Binder substitutions against OTU domain-containing protein 3

The binder covered two adjoining surfaces of OTU domain-containing protein 3: exposed strand edges and a helical patch bearing aromatic and acidic side chains. All structures and outcomes here were computed, and none was checked by experiment.

Target: MARRKSSEKCNQQQKPSTLKQKNKANSDDENFTCFKDQLKAMGLTLREIQGDGNCLFRALNDQLEGHTRNHLKYRFETVQYMKEHRSDFEPFVEDDIPFDQHLHNLGQPGTYAGNDAIVAFAKLHELVIVIHQLNTPLWQVKGTDKPNATELHLSYHNGDHYNSVRKIGDNTQGPASIRLAVSQHEV

Starting binder: QKYIIFSIRSSDIWLQQLFWFLRQNGIPSEDFPFNEEEFYRMPPEEKEKFLKRIKKYRKEIKRR

Co-folded model of the target and the binder:
Amino acid sequence: MARRKSSEKCNQQQKPSTLKQKNKANSDDENFTCFKDQLKAMGLTLREIQGDGNCLFRALNDQLEGHTRNHLKYRFETVQYMKEHRSDFEPFVEDDIPFDQHLHNLGQPGTYAGNDAIVAFAKLHELVIVIHQLNTPLWQVKGTDKPNATELHLSYHNGDHYNSVRKIGDNTQGPASIRLAVSQHEV
Amino acid sequence: QKYIIFSIRSSDIWLQQLFWFLRQNGIPSEDFPFNEEEFYRMPPEEKEKFLKRIKKYRKEIKRR
């Protein structure tokens, strides 16, 4: 349903045709390259996360610890936080699914996690999560009002995948420890 | 070098989810204006009404 906005230099789609299928595949490769260039201009790069439905929690795990072995722990604690704060999360669940069913599904390994999990994680850990998107201004999800809170940096791809963002040259298996000099645009 | 980052001032769970929802659905926040201080005083049922209007609007955008 949603279509790309105008002026997306590296994310152009073509009209329907057999050529369109081939050009869409090339456009996705060009978009990924453009995304990497966007990050490179900021001194950053992608640490790619497998697309197995756990990518959000794997990316968050990598940001905190430099590996993804604890991603199920992070999934579980996030679901528990949402249970404990039901009144804050329940209204945002689609009207056709009970909240308890939503959380049961989210608690299952491999279930894609979305916006509510990101907010819950940020609140639980009292940190901020910075979302990078191609040709899109940065978005900050605040889990705390404290100044100089820890920043986690995720890249969001094609509406369905998260990778971990690291400093160029960071080959460590430790925290990403990124702090961008930012100018806040309050919405 | 400073980079522009979009955020709301408050770490309130409901507001963070609301604005993230608006952004992810391409809904301009200007179409649903409110004041944060008034929001904190808003009864839960009025918050729910506000969100239902936004969910209805999203449904209409998807049909376009």

The binder's strand paired with target L138–Q140 and A181–V187. Its first helix lay across target F92, V119 and W139, and its third reached target P91–D95.

1. Substituting I to D at position 4, W to L at 14 and Q to E at 24 caused a large predicted loss of affinity against the start. Binder position 4 traded packing on target H185 for a backbone hydrogen bond to L138. Binder L14 still met target F92, and E24 remained peripheral. The contacts singled out no culprit.

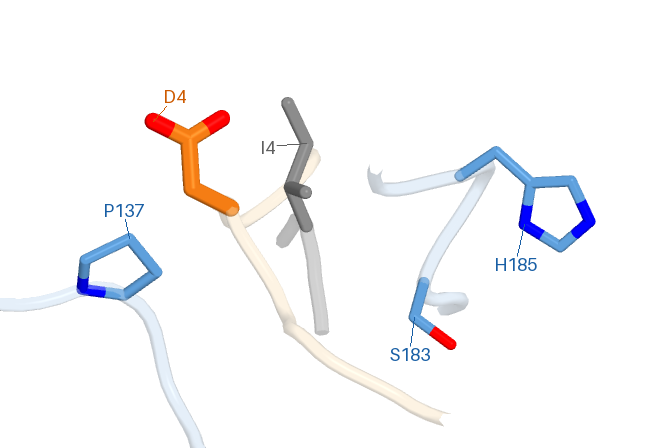
I to D at position 4 (old side chain gray, new orange), with target P137, S183 and H185 in blue. Each close-up shows one of several predicted models, with close polar atoms joined by dashes; a bond that most other predictions lack is treated as absent in the text.

2. With R to M at position 9, L to A at 18 and R to T at 64, the modelled complex was much looser. It had no reliable pose. Removing the loop's salt bridge to target E186, or trimming the leucine against target F92, may have been responsible.

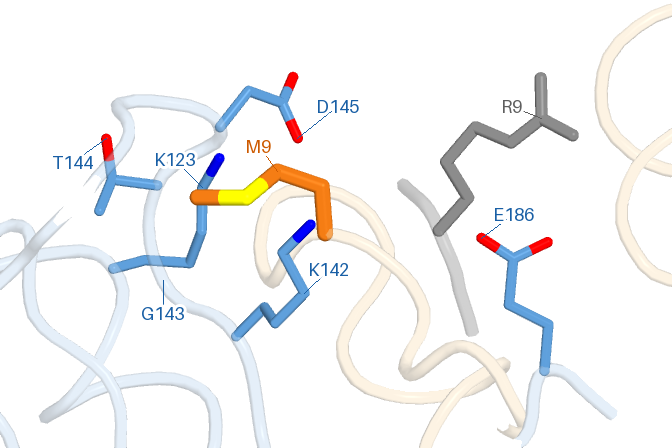
R to M at position 9, overlaid on the earlier pose, near target K142 and E186.

3. F to W at position 21, R to Q at 23 and L to R at 51 were predicted to weaken binding greatly. The variant could not be placed confidently. Binder R23 had hydrogen-bonded to target Q133 and P137, while L51 had covered target P91 and F92, a nonpolar patch probably ill-suited to arginine.

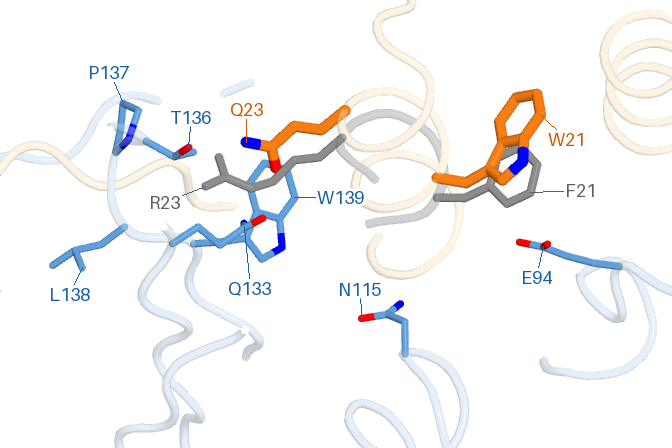
R to Q at position 23 and F to W at 21, with target N115, Q133 and W139.

4. I to L at position 13, F to M at 19 and F to M at 21 sharply lowered computed affinity. In the first helix, L13 exchanged target Y81 for V119, and M19 kept target W139 but lost V187. A flexible methionine may bridge those two less well than a ring.

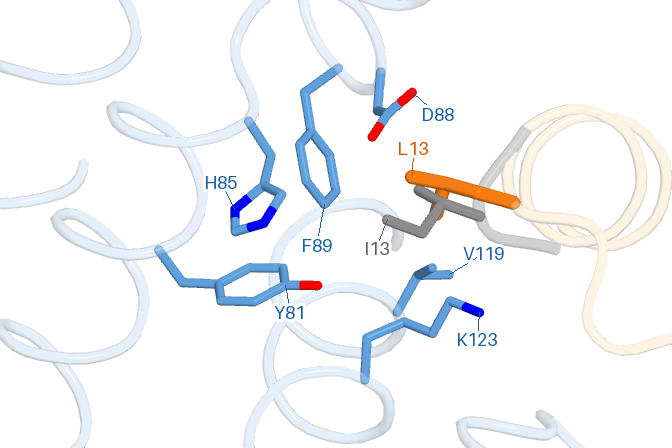
I to L at position 13, among target Y81, F89, V119 and K123.

5. The complex bearing I to F at position 4, S to W at 29 and L to M at 51 was predicted to be looser. Binder W29 gained packing against target V187, and M51 kept its partners. However, binder F4 left target H185 for a backbone bond to L138, as in step 1, suggesting a shifted strand.

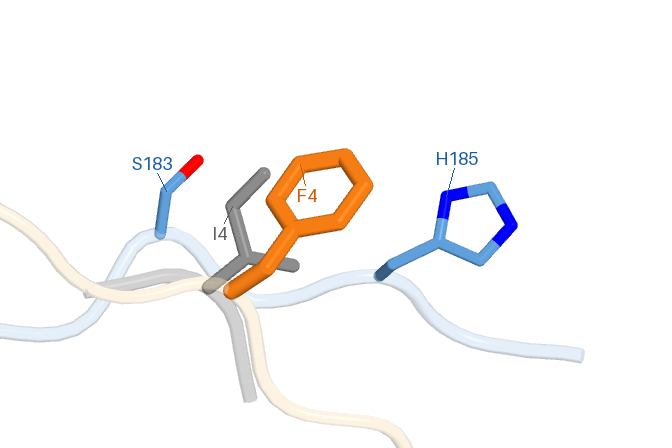
I to F at position 4, beside target S183 and H185.

6. F to Y at position 6, S to E at 7 and R to K at 9 were expected to weaken binding. Binder K9 kept the backbone bond to target K142 but lost the E186 salt bridge. Positions 6 and 7 lost their pairing with both target strands, perhaps because larger polar groups fitted poorly there.

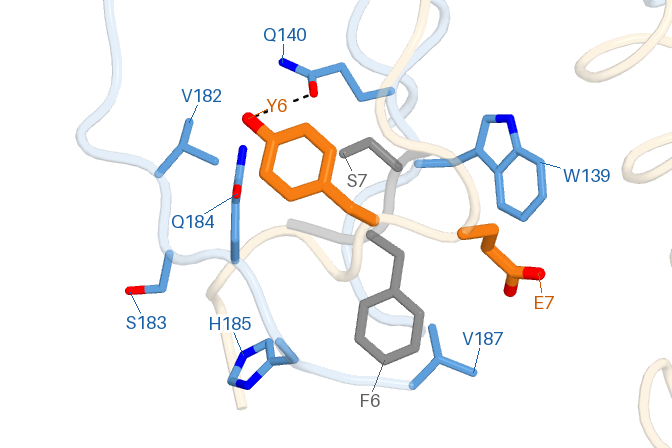
F to Y at position 6 and S to E at 7, with target W139, Q140 and H185.

7. I to R at position 4, K to G at 55 and K to Y at 62 brought a steep drop in predicted affinity. No dependable pose emerged. Glycine removed the lysine that had salt-bridged target D95 and may also have destabilized the binder's third helix.

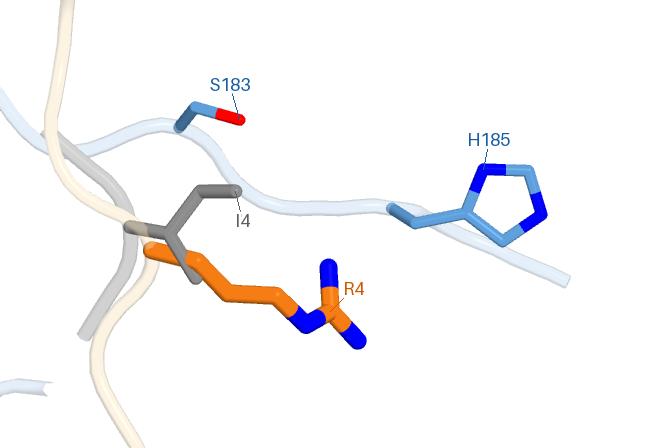
I to R at position 4, near target S183 and H185.

8. With I to D at position 4, I to P at 13 and R to A at 58, the modelled complex was tighter, and this became the best design so far. Binder D4 added a hydrogen bond to target H185. Binder P13 retained target D88 and K123 from the start of its helix, where proline is often tolerated, while A58 gave up the salt bridge to target E94. Aspartate had also appeared in step 1, so any benefit from it apparently depended on context.

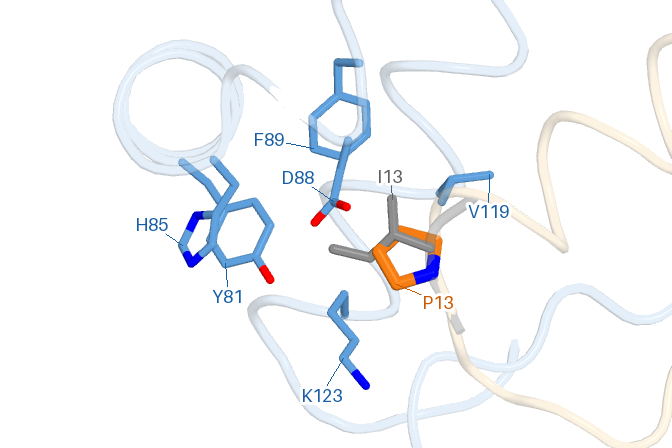
I to P at position 13, with target D88, F89 and K123.

9. Y to L at position 3, D to E at 4 and P to K at 13 were predicted to weaken binding severely relative to that new design. The pose became uncertain. Binder Y3 had rested on target M42 and L180, which leucine might reach less well, and the longer glutamate may have misaligned the bond to target H185.

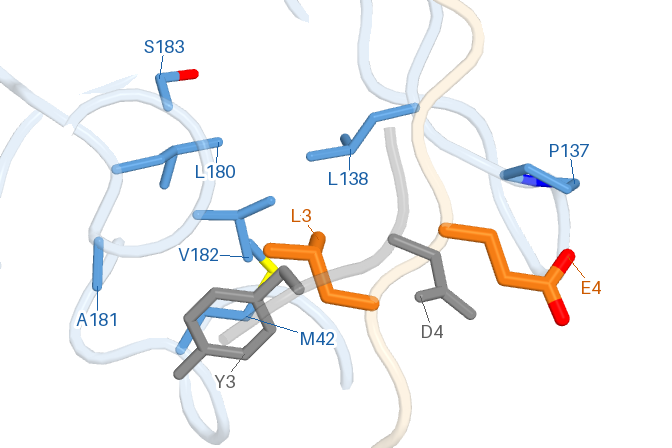
Y to L at position 3 and D to E at 4, with target M42, L180 and S183.

10. R to I at position 9, S to E at 10 and P to K at 13 cut computed affinity heavily. No credible placement was found. Both loop residues had only grazed the target; lysine at 13, shared with step 9, may have been repelled by target K123.

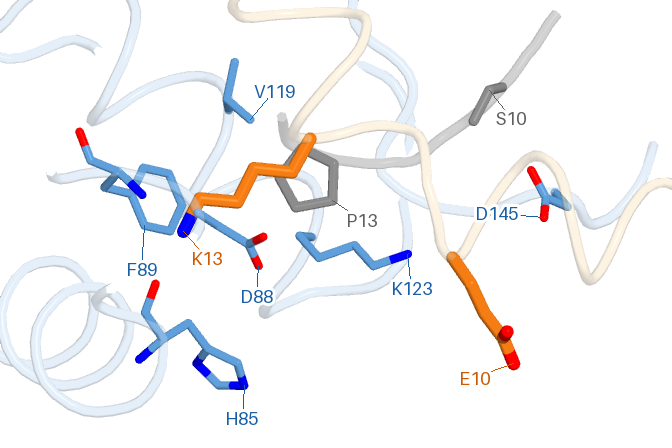
P to K at position 13 and S to E at 10, overlaid on the earlier pose, near target K123 and D145.

11. The complex carrying D to N at position 4, R to Y at 23 and K to R at 55 was computed to be looser. Binder N4 preserved the bond to target H185, and Y23 added target T136 and P137. Binder R55 gained target F92 but lost the D95 salt bridge, one possible cost.

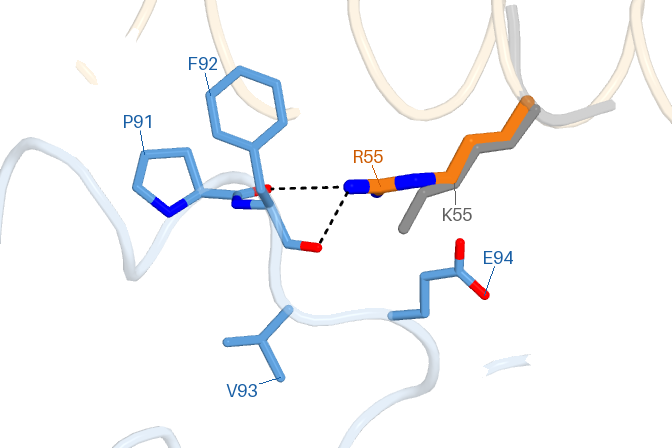
K to R at position 55, with the old binder overlaid on the new pose, near target P91 and F92.

12. I to A at position 8, S to G at 10 and S to T at 11 were predicted to strengthen binding, and all were carried forward. In the loop, A8 lost its backbone bond to target K142, and T11 lost the bonds to target D145. Nearby, binder S7 gained target K142 and Q184, and R9 packed against target E186. The altered loop may have let its neighbours settle better.

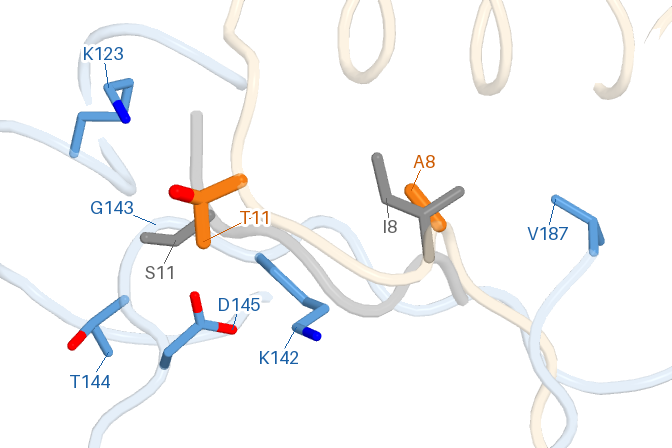
S to T at position 11 and I to A at 8, with target K123, K142, D145 and V187.

13. Compared with the updated design, Q to L at position 16, F to V at 34 and P to R at 44 gave a large predicted loss of affinity. Binder L16 packed against target V119 and V141 but could not reproduce glutamine's hydrogen bond to the K142 backbone. The other two positions scarcely engaged the target.

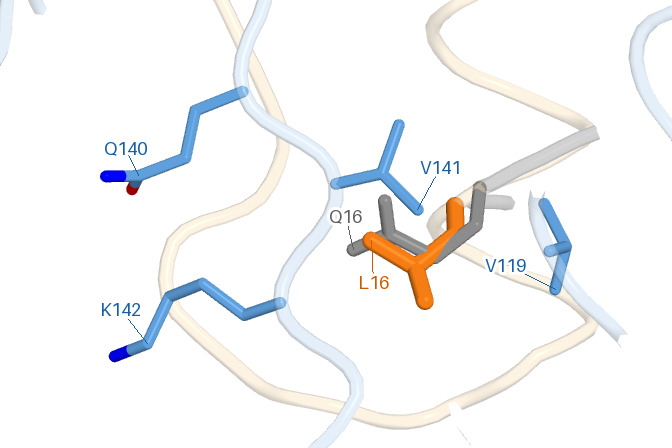
Q to L at position 16, with target V119, V141 and K142.

14. With I to N at position 5, Q to V at 17 and K to R at 59, the predicted complex was far looser. Its geometry was unresolved. Binder I5 had sat among target V130, L138, W139 and V182, probably a poor setting for asparagine. Valine also removed the amide that had bonded to the target's D88 backbone.

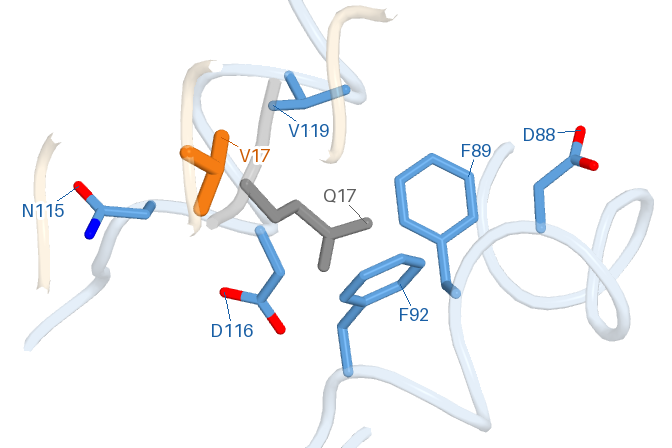
Q to V at position 17, among target D88, F92 and N115.

15. Q to L at position 16, P to R at 44 and K to R at 62 were expected to weaken binding markedly. Binder position 16 again lost its bond to target K142. That loss was a plausible cause, but binder R44 accompanied it both times.

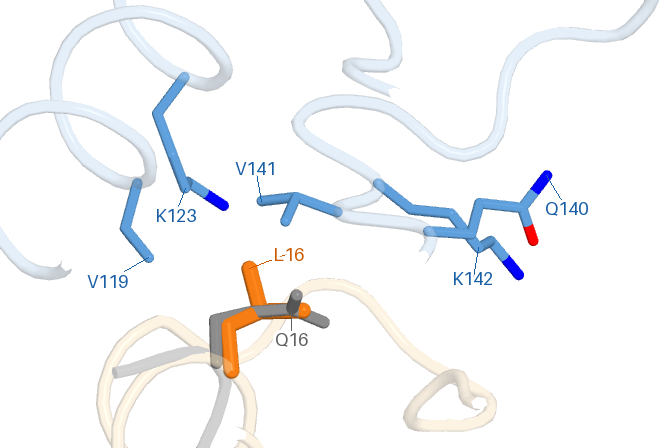
Q to L at position 16, near target V119, K123 and K142.

16. Y to F at position 3, F to Y at 19 and Q to L at 24 reduced modelled affinity. Both aromatic positions kept their partners. Binder L24 still touched target Y156 but lacked glutamine's hydrogen bonds to it and to target N115, a likely penalty.

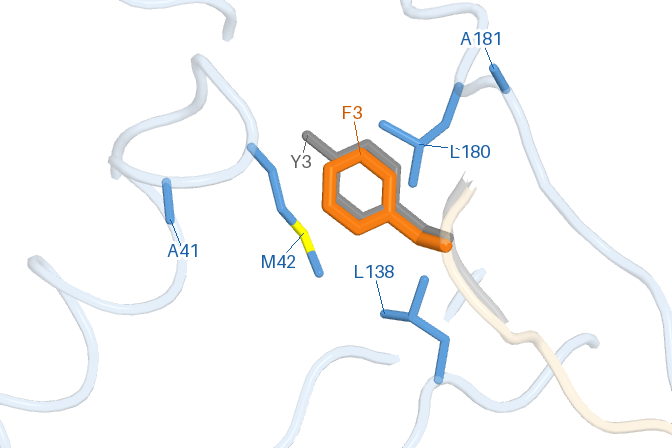
Y to F at position 3, with target M42, L180 and A181.

17. The complex with R to V at position 9, L to R at 18 and F to M at 21 was predicted to be much looser. It yielded no trustworthy pose. Binder L18 and F21 had both covered target F92, and R9 had lain against target E186; disturbing either site could explain the result.

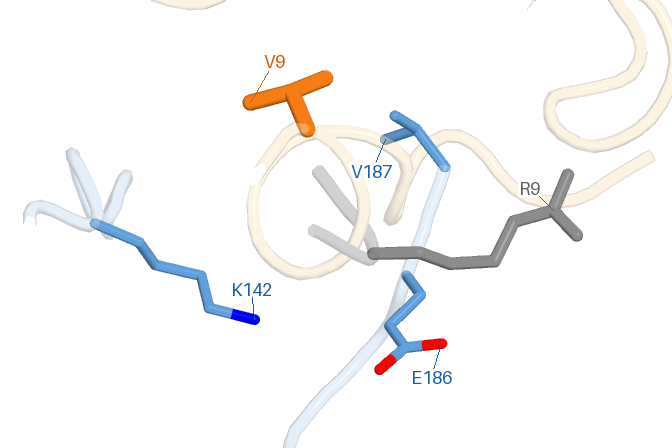
R to V at position 9, overlaid on the earlier pose, near target K142, E186 and V187.

The best design overall came from step 12. It carried D4, A8, G10, T11, P13 and A58, and was predicted to bind far better than the start, with a confidently modelled interface.

Final binder: QKYDIFSARGTDPWLQQLFWFLRQNGIPSEDFPFNEEEFYRMPPEEKEKFLKRIKKYAKEIKRR

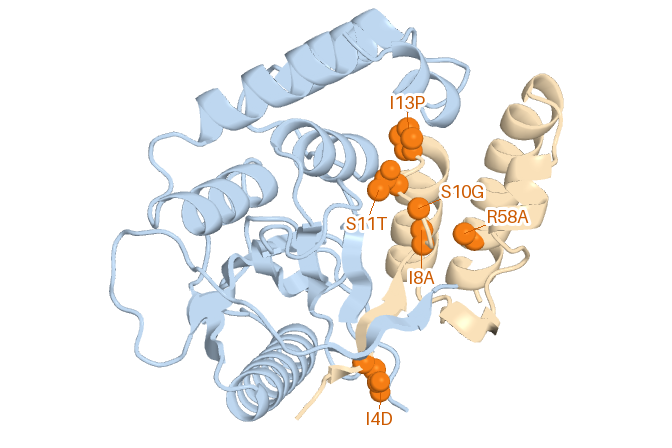
The final complex, with the target pale blue, the binder pale orange and side chains changed from the start as orange spheres.

The predictions favored a binder strand paired with both target edges: an aromatic at position 3, aspartate at 4 for target H185, hydrophobic I5 and F6, and a small serine at 7. They also favored a loop with small residues at 8 and 10, arginine at 9 and threonine at 11, leading into P13.

Along the first helix, the preferred design placed nonpolar L18 and F21 on target F92, aromatic F19 and W20 on target W139, and hydrogen-bonding glutamines at 16, 17 and 24. A third-helix lysine, finally K52, paired with target D95, whereas the bridge to target E94 was dispensable.

The predictions argued against polar residues at binder position 5, positive charge at 13, 18 or 51, and aliphatic replacements for R9 or those glutamines. Because substitutions always came in groups, each positional preference remained an inference.